# Designing a minibinder against CysO-cysteine peptidase

The target is CysO-cysteine peptidase.

Target sequence: MLTITRALYDQIVAHARADHPDEACGVVAGPAGTGRPERFIPMLNAARSPTFYEFDSGDLLKLYREMDDRDEEPVVVYHSHTATEAYPSRTDVTYANEPGAHYVLVSTADTDGAGPFQFRSYRIVDGEITEEEVEVVETY

Starting binder sequence: SAARHARRARKLEQIALWLAKQEAVRVAEARGSVDPVIRDITARATFVPRDGRPAVFEIEASASVDGRPVILDIEVDDGMNTDTDRIRVR

Predicted starting complex, target first:
């Protein structure tokens, strides 16, 4: 189960909608060992693509350095799909490099009538996808 | 502490693996692959200080890209204003 505040949920959705029709991506960091998403870190999709996302190598290095400096870990890794359902592609599974993280997908397919809006969370461990429930809370 | 040192080492490994995965996909795309199959990814990374210059994050990685082995050499400049990756495919 992913437990996330409404404020963080809304920030992820706002980023996905703002970047539509390109895929949005980013991370929500939290204190190491807590599993609690706390700090929203939107990132530039270096691919600038409606079907693909990619982190710039310098941005990725900076991301991990800032988390290390703060004793944080990535709790949520998110990206959006703009025309398809919120389900991980093969490339999404290949990129999954944080087995302890929640992989959140947001579908903004409702923007152009290609499908419904969706917000889903997955665990991706050793290439295996497991969907989990999402609980939105006002505070932790 | 040992816990902090282990966490730092794991974070360096995660960065190296993530960048290696992205470069493997770029190699597949350059070869015209649309839905590439990437397997057997390994990566090693070192942080290399340089006299009077920004340090570099050097990554040596290997992968199978659509059934073909590749060697990836990735260099990330710690200078922050230019992200110049050096990619050598063998």
């Amino acid at each position: 189960m992913l437990t996330i505040t409404r404020a963080l949920y809304d920030q992820i959705v706002a980023h996905a909608r703002a970047d539509h029709p390109d895929e949005a991506c980013g991370v929500v960091a939290g204190p190491a060992g807590t599993g609690r998403p706390e700090r929203f870190i939107p990132m530039l999709n270096a691919a600038r693509s409606p079907t693909f996302y990619e982190f710039d190598s310098g941005d990725l290095l900076k991301l991990y350095r800032e988390m290390d400096d703060r004793d944080e870990e990535p709790v949520v890794v998110y990206h959006s799909h703009t025309a398809t359902e919120a389900y991980p592609s093969r490339t999404d599974v290949t990129y999954a490099n944080e087995p302890g993280a929640h992989y959140v997908l947001v579908s903004t397919a409702d923007t152009d009538g290609a499908g419904p809006f969706q917000f889903r969370s997955y665990r991706i461990v050793d290439g295996e996808i497991t969907e989990e429930e999402v609980e939105v809370v006002e505070t932790y | 502490s040992a816990a902090r040192h282990a966490r730092r080492a794991r974070k360096l490994e995660q960065i190296a693996l993530w960048l290696a995965k992205q470069e493997a996909v770029r190699v597949a795309e350059a070869r015209g692959s649309v839905d590439p199959v990437i397997r057997d990814i390994t990566a090693r990374a070192t942080f290399v200080p340089r006299d009077g210059r920004p340090a570099v994050f050097e990554i040596e990685a290997s992968a199978s890209v659509d059934g073909r082995p590749v060697i990836l050499d990735i260099e990330v400049d710690d200078g922050m204003n230019t992200d110049t990756d050096r990619i050598r495919v063998r």

All structures and outcomes here are computed predictions, and none has been tested experimentally.

## Trial 1

Q: Binder Gln22, in the first helix, touches target Glu54, Phe55 and Tyr95 and hydrogen-bonds to the Phe55 backbone. What does changing glutamine 22 to lysine do?

A: It is predicted to impair binding, so the parent sequence stays. The binder can no longer be placed reliably, perhaps because a charge sits poorly beside these aromatic rings.

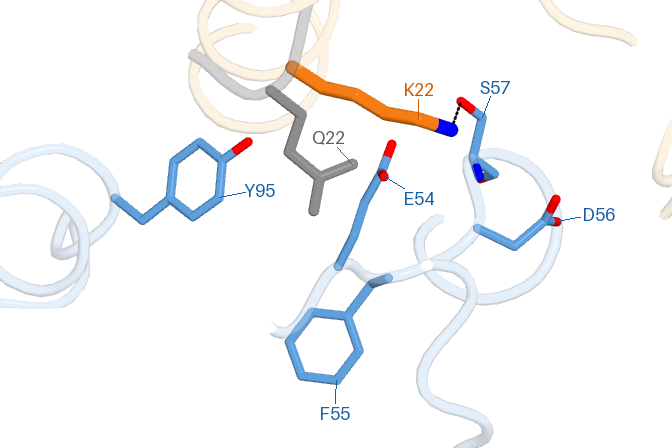
Glutamine 22 to lysine, with the old side chain gray, the new one orange, and target Glu54, Phe55 and Tyr95 among the residues in blue. Here and below, any dashes link polar atoms that lie close in one sampled model; only those that persist from model to model count as bonds in the text.

## Trial 2

Q: Binder Met80, in a loop, rests against target Lys62. What follows from changing methionine 80 to glutamate?

A: Predicted binding is about the same, and the substitution is dropped. Glu80 finds no lasting partner, suggesting that the Lys62 contact is worth little.

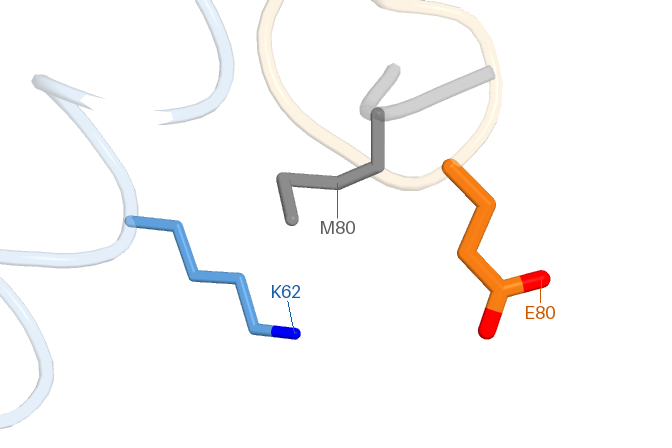
Methionine 80 to glutamate, beside target Lys62.

## Trial 3

Q: Binder Asp83, also in a loop, has no steady hold on the target. Does changing aspartate 83 to glutamate matter?

A: Predicted binding hardly moves, so Asp83 stays. The longer side chain only grazes target Ser57, probably too lightly to count.

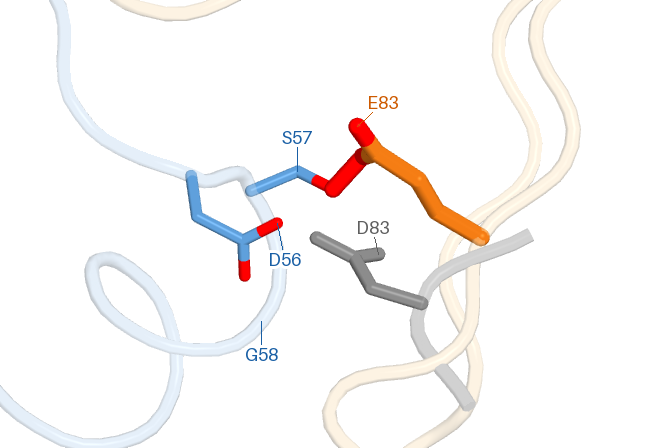
Aspartate 83 to glutamate, near target Asp56, Ser57 and Gly58.

## Trial 4

Q: Binder Lys11 touches target Tyr64 and hydrogen-bonds to the Glu72 backbone, while binder Val25 meets target Phe52 and Tyr95. What if we change lysine 11 to arginine and valine 25 to proline?

A: The pair is predicted to destabilize the complex and is set aside. No dependable pose emerges. Proline disrupts helices, making it the likelier cause, but the two effects are not separated.

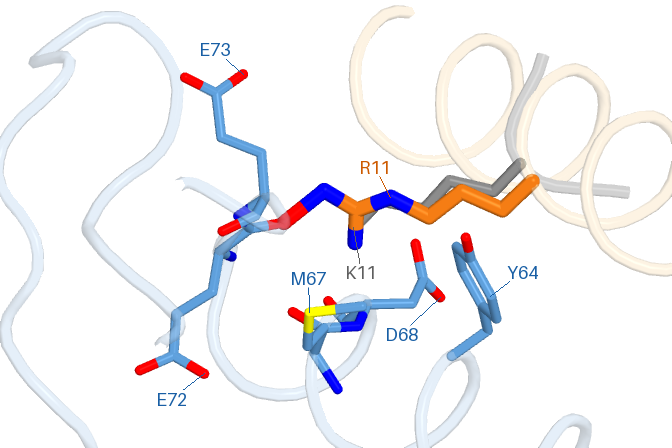
Lysine 11 to arginine, near target Tyr64, Met67, Asp68 and Glu72.

## Trial 5

Q: Binder Gln22 both packs against and hydrogen-bonds to target Phe55. How does changing glutamine 22 to methionine fare?

A: The variant is predicted to bind about as well, and Gln22 stays. Met22 loses the hydrogen bond but still touches target Glu54, Phe55 and Tyr95, while binder Trp18 gains a bond to the target's Tyr95 backbone. This site seems to tolerate a neutral side chain more readily than lysine.

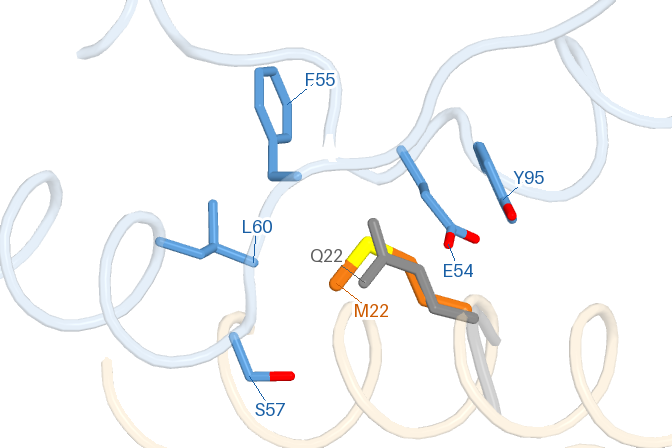
Glutamine 22 to methionine, near target Glu54, Phe55 and Tyr95.

## Trial 6

Q: Binder Ile38 reaches from a loop to target Thr94. What comes of changing isoleucine 38 to threonine?

A: It is predicted to diminish binding sharply and is discarded. The binder's placement becomes uncertain. The smaller, polar threonine may fail to cover Thr94 or to support the binder's own fold.

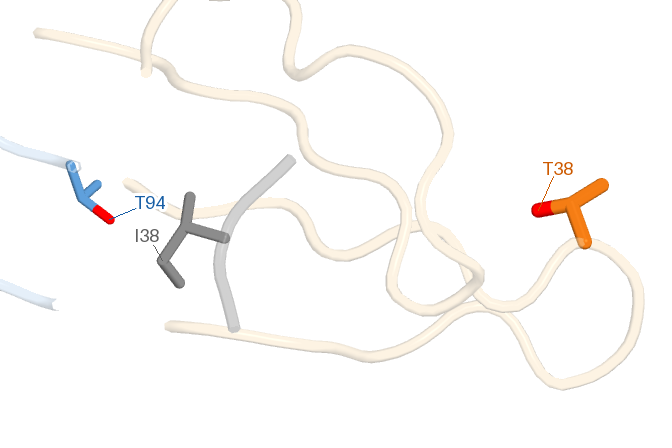
Isoleucine 38 to threonine, overlaid on the parent's pose beside target Thr94.

## Trial 7

Q: Binder Asp83 still lacks a steady target partner. What about changing aspartate 83 to threonine?

A: This is predicted to improve binding, and Thr83 enters the parent sequence. It makes no steady contact either, but the pose shifts: target Arg65 now meets binder Val76 and hydrogen-bonds to the backbones of binder Asp77 and Gly79. The benefit seems indirect, perhaps a change in loop shape that glutamate does not produce.

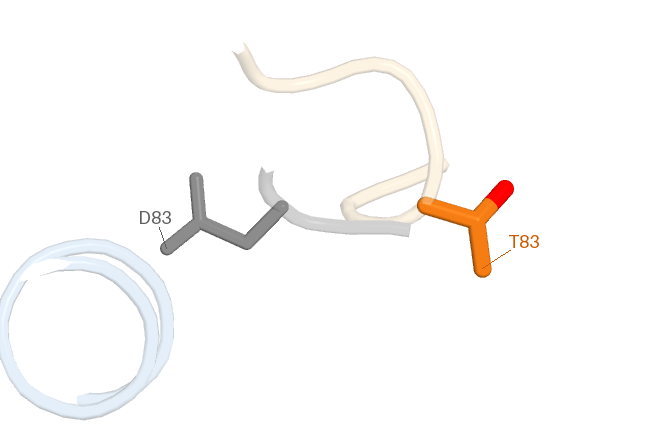
Aspartate 83 to threonine, with the old binder overlaid on the new pose and no target residue close enough to draw.

## Trial 8

Q: Binder Ile87, in the fourth strand, now touches target Ser57 and Leu61. What is the effect of changing isoleucine 87 to lysine?

A: Little change in binding is predicted, so Ile87 remains. Lys87 leaves the target, and the shifted pose restores contacts of binder Lys11 with target Tyr64 and Glu72. Gains and losses may cancel.

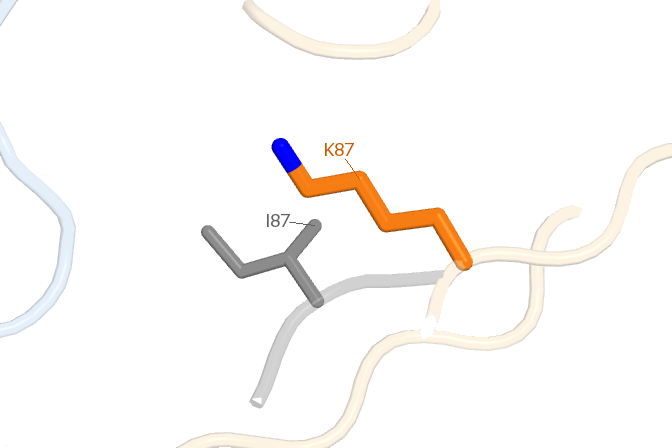
Isoleucine 87 to lysine, with the old binder overlaid on the new pose and no target residue in range.

## Trial 9

Q: Binder Asp85, in a loop, lies against target Leu61 and forms a salt bridge with Arg65. What happens on changing aspartate 85 to serine?

A: The variant is predicted to bind worse and is dropped. Ser85 merely brushes target Gly58 and Leu61. It gives up the salt bridge and is probably too small to compensate through packing.

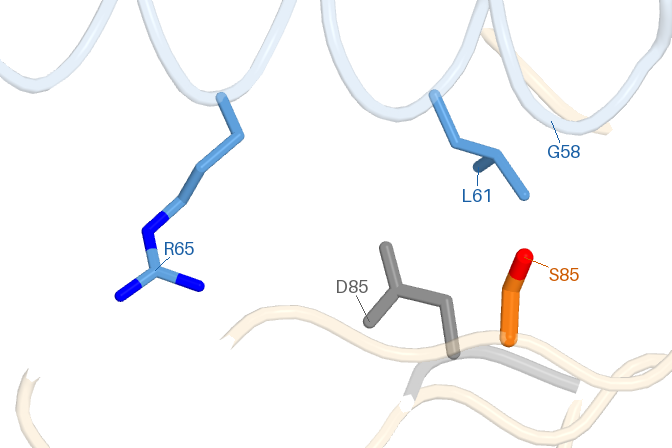
Aspartate 85 to serine, near target Gly58, Leu61 and Arg65.

## Trial 10

Q: Binder Trp18 nestles among target Phe55, Leu60, Tyr64, Val77 and Asn97, and binder Leu19 touches target Ser57 and Leu60. What if we change tryptophan 18 to arginine and leucine 19 to serine?

A: Together they are predicted to destabilize the complex severely, and neither is kept. No reliable pose remains. Polar side chains probably cannot cover this largely hydrophobic patch, though each substitution's share is unknown.

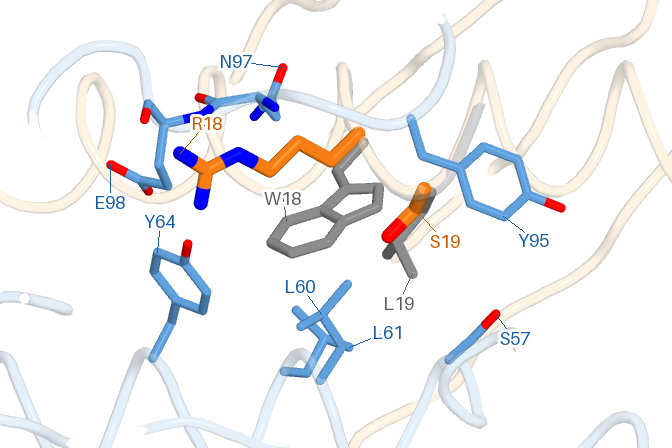
Tryptophan 18 to arginine and leucine 19 to serine, overlaid on the parent's pose near target Ser57, Leu60 and Tyr64.

## Trial 11

Q: Binder Ile15 faces Leu61 and Tyr64 on a target helix. What does changing isoleucine 15 to valine do?

A: It is predicted to boost binding greatly, and Val15 joins the parent sequence. Valine touches target Leu60 and Tyr64. Binder Lys11 and Gln14 also gain packing against that Tyr64, although several contacts with target Arg65 go. Removing one carbon may let the helices settle together more closely.

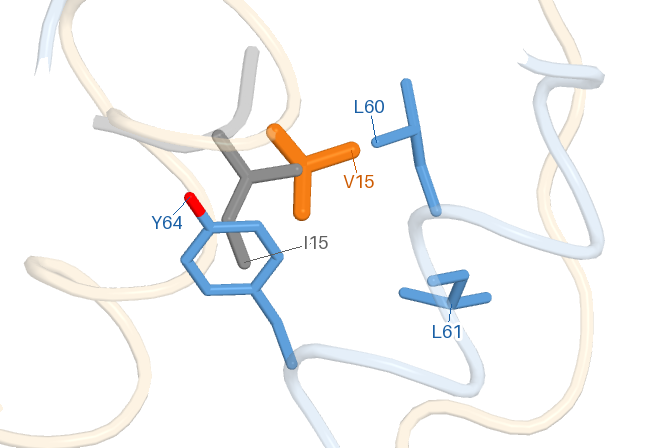
Isoleucine 15 to valine, near target Leu60, Leu61 and Tyr64.

## Trial 12

Q: In the current parent sequence, Thr82 lightly touches target Leu61, and Asp85 does the same with target Ser57. How does changing threonine 82 to proline and aspartate 85 to leucine turn out?

A: The pair is predicted to stabilize the complex, and both are carried forward. Both new residues pack against target Leu61, and binder Leu85 also meets target Ser57. Nonpolar cover probably suits Leu61, and proline may stiffen the loop, but neither substitution can be credited alone.

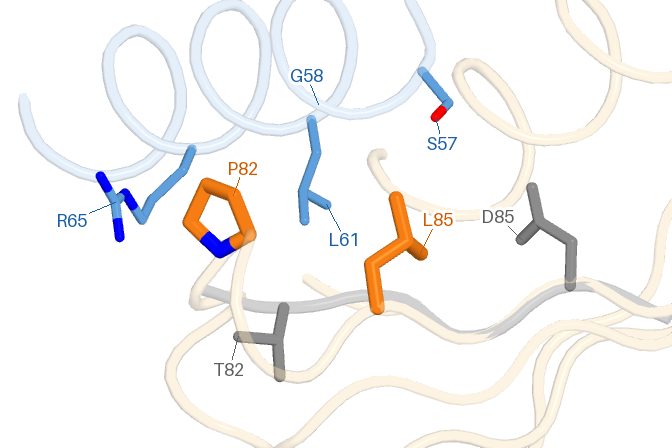
Threonine 82 to proline and aspartate 85 to leucine, with the old binder overlaid on the new pose near target Ser57, Leu61 and Arg65.

## Trial 13

Q: Binder Met80 now lies across target Leu61, Tyr64 and Arg65. What results from changing methionine 80 to arginine?

A: This variant is predicted to bind far worse, so Met80 stays. Arg80 holds no steady contact, and binder Lys11 loses its packing with target Tyr64 and Met67. Lost hydrophobic contact and repulsion from target Arg65 are plausible causes. Methionine had less to lose when glutamate replaced it in trial 2.

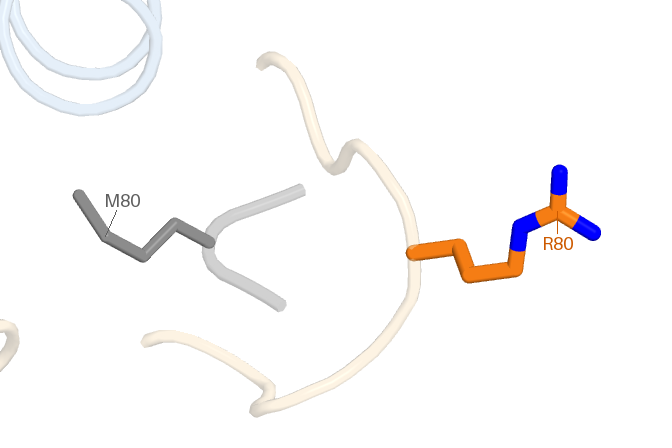
Methionine 80 to arginine, with the old binder overlaid on the new pose and no target residue near enough to show.

## Trial 14

Q: Binder Val15 sits against target Leu60 and Tyr64. What about changing valine 15 to alanine?

A: The substitution is predicted to impair binding heavily and is discarded. Ala15 keeps target Tyr64 but loses Leu60, and binder Trp18 loses its hydrogen bond to target Tyr64. The site appears sensitive to size, with isoleucine too large and alanine too small.

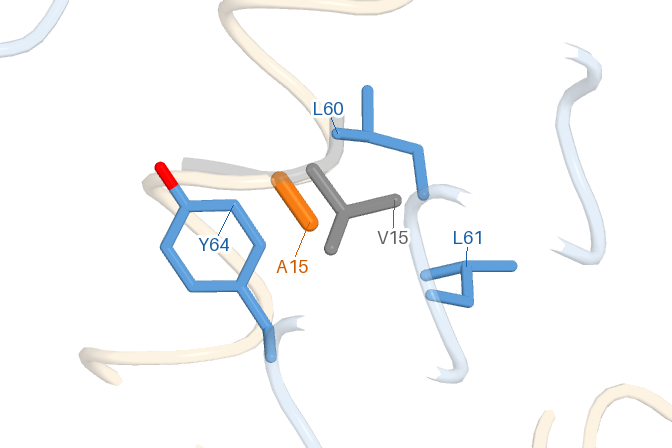
Valine 15 to alanine, near target Leu60, Leu61 and Tyr64.

## Trial 15

Q: Binder Val25 contacts target Phe52 and Tyr95. What follows from changing valine 25 to methionine?

A: Predicted binding holds roughly level, and Val25 remains. Met25 keeps target Tyr95 and trades Phe52 for Thr91, apparently an even exchange.

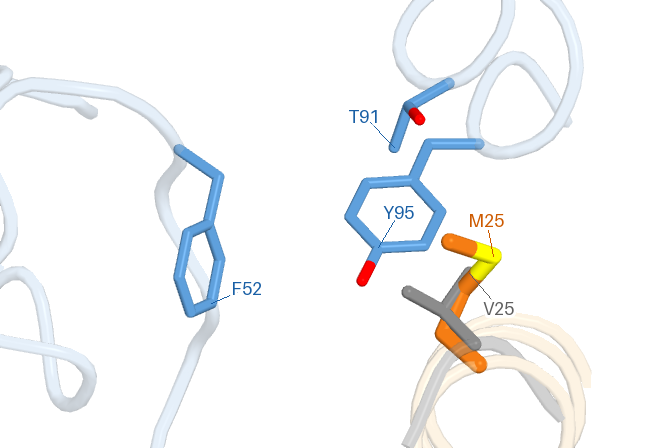
Valine 25 to methionine, near target Phe52, Thr91 and Tyr95.

## Trial 16

Q: Binder Leu85 rests on target Ser57 and Leu61. Does changing leucine 85 to isoleucine matter?

A: It is predicted to diminish binding, so Leu85 stays. Ile85 touches the same residues, but binder Met80 loses target Leu61 and Tyr64. Branching nearer the backbone may disturb the loop.

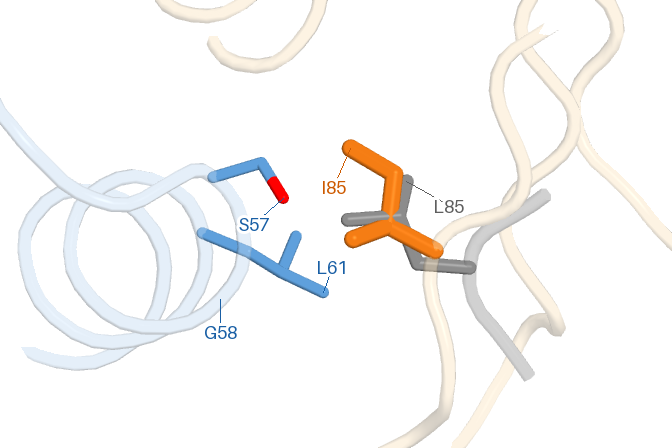
Leucine 85 to isoleucine, near target Ser57, Gly58 and Leu61.

## What this target wants

The best design comes from trial 12 and is predicted to bind far better than the start. It carries isoleucine 15 to valine, threonine 82 to proline, aspartate 83 to threonine and aspartate 85 to leucine.

Final sequence: SAARHARRARKLEQVALWLAKQEAVRVAEARGSVDPVIRDITARATFVPRDGRPAVFEIEASASVDGRPVILDIEVDDGMNPTTLRIRVR

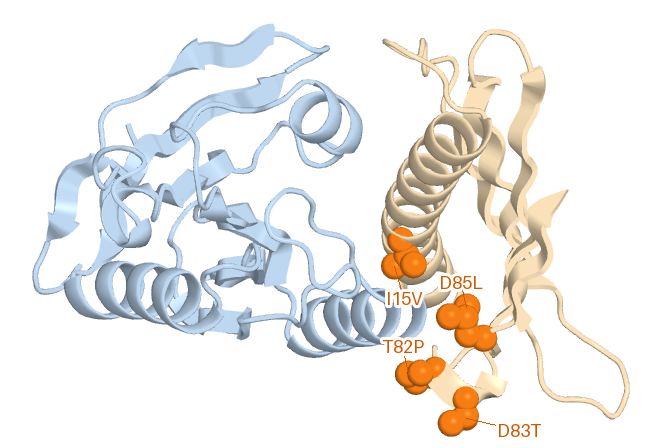
The final complex, with the target pale blue, the binder pale orange and the side chains that differ from the start as orange spheres.

The predictions favor a binder helix that presents Val15, Trp18 and Leu19 to the hydrophobic surface around target Phe55, Leu60 and Tyr64. They also favor a neutral side chain at binder position 22, valine or methionine at 25, and isoleucine at 38 against target Thr94. In the binder's loop, they prefer nonpolar Met80, Pro82 and Leu85 around target Leu61, with threonine at 83.

Polar contacts border this modelled core, though none of the following is tested alone. Binder Arg7 and Arg8 pair with target Asp68, binder Arg26 with target Glu54, and binder Asp35 with target Arg90. Binder Lys21 hydrogen-bonds to target Thr94, Ala96 and Asn97.

The predictions argue against positive charge at binder positions 22 and 80, a larger or smaller side chain than valine at 15, threonine at 38, and serine or isoleucine at 85. Less directly, the paired substitutions caution against proline within the helix and polar replacements at 18 and 19.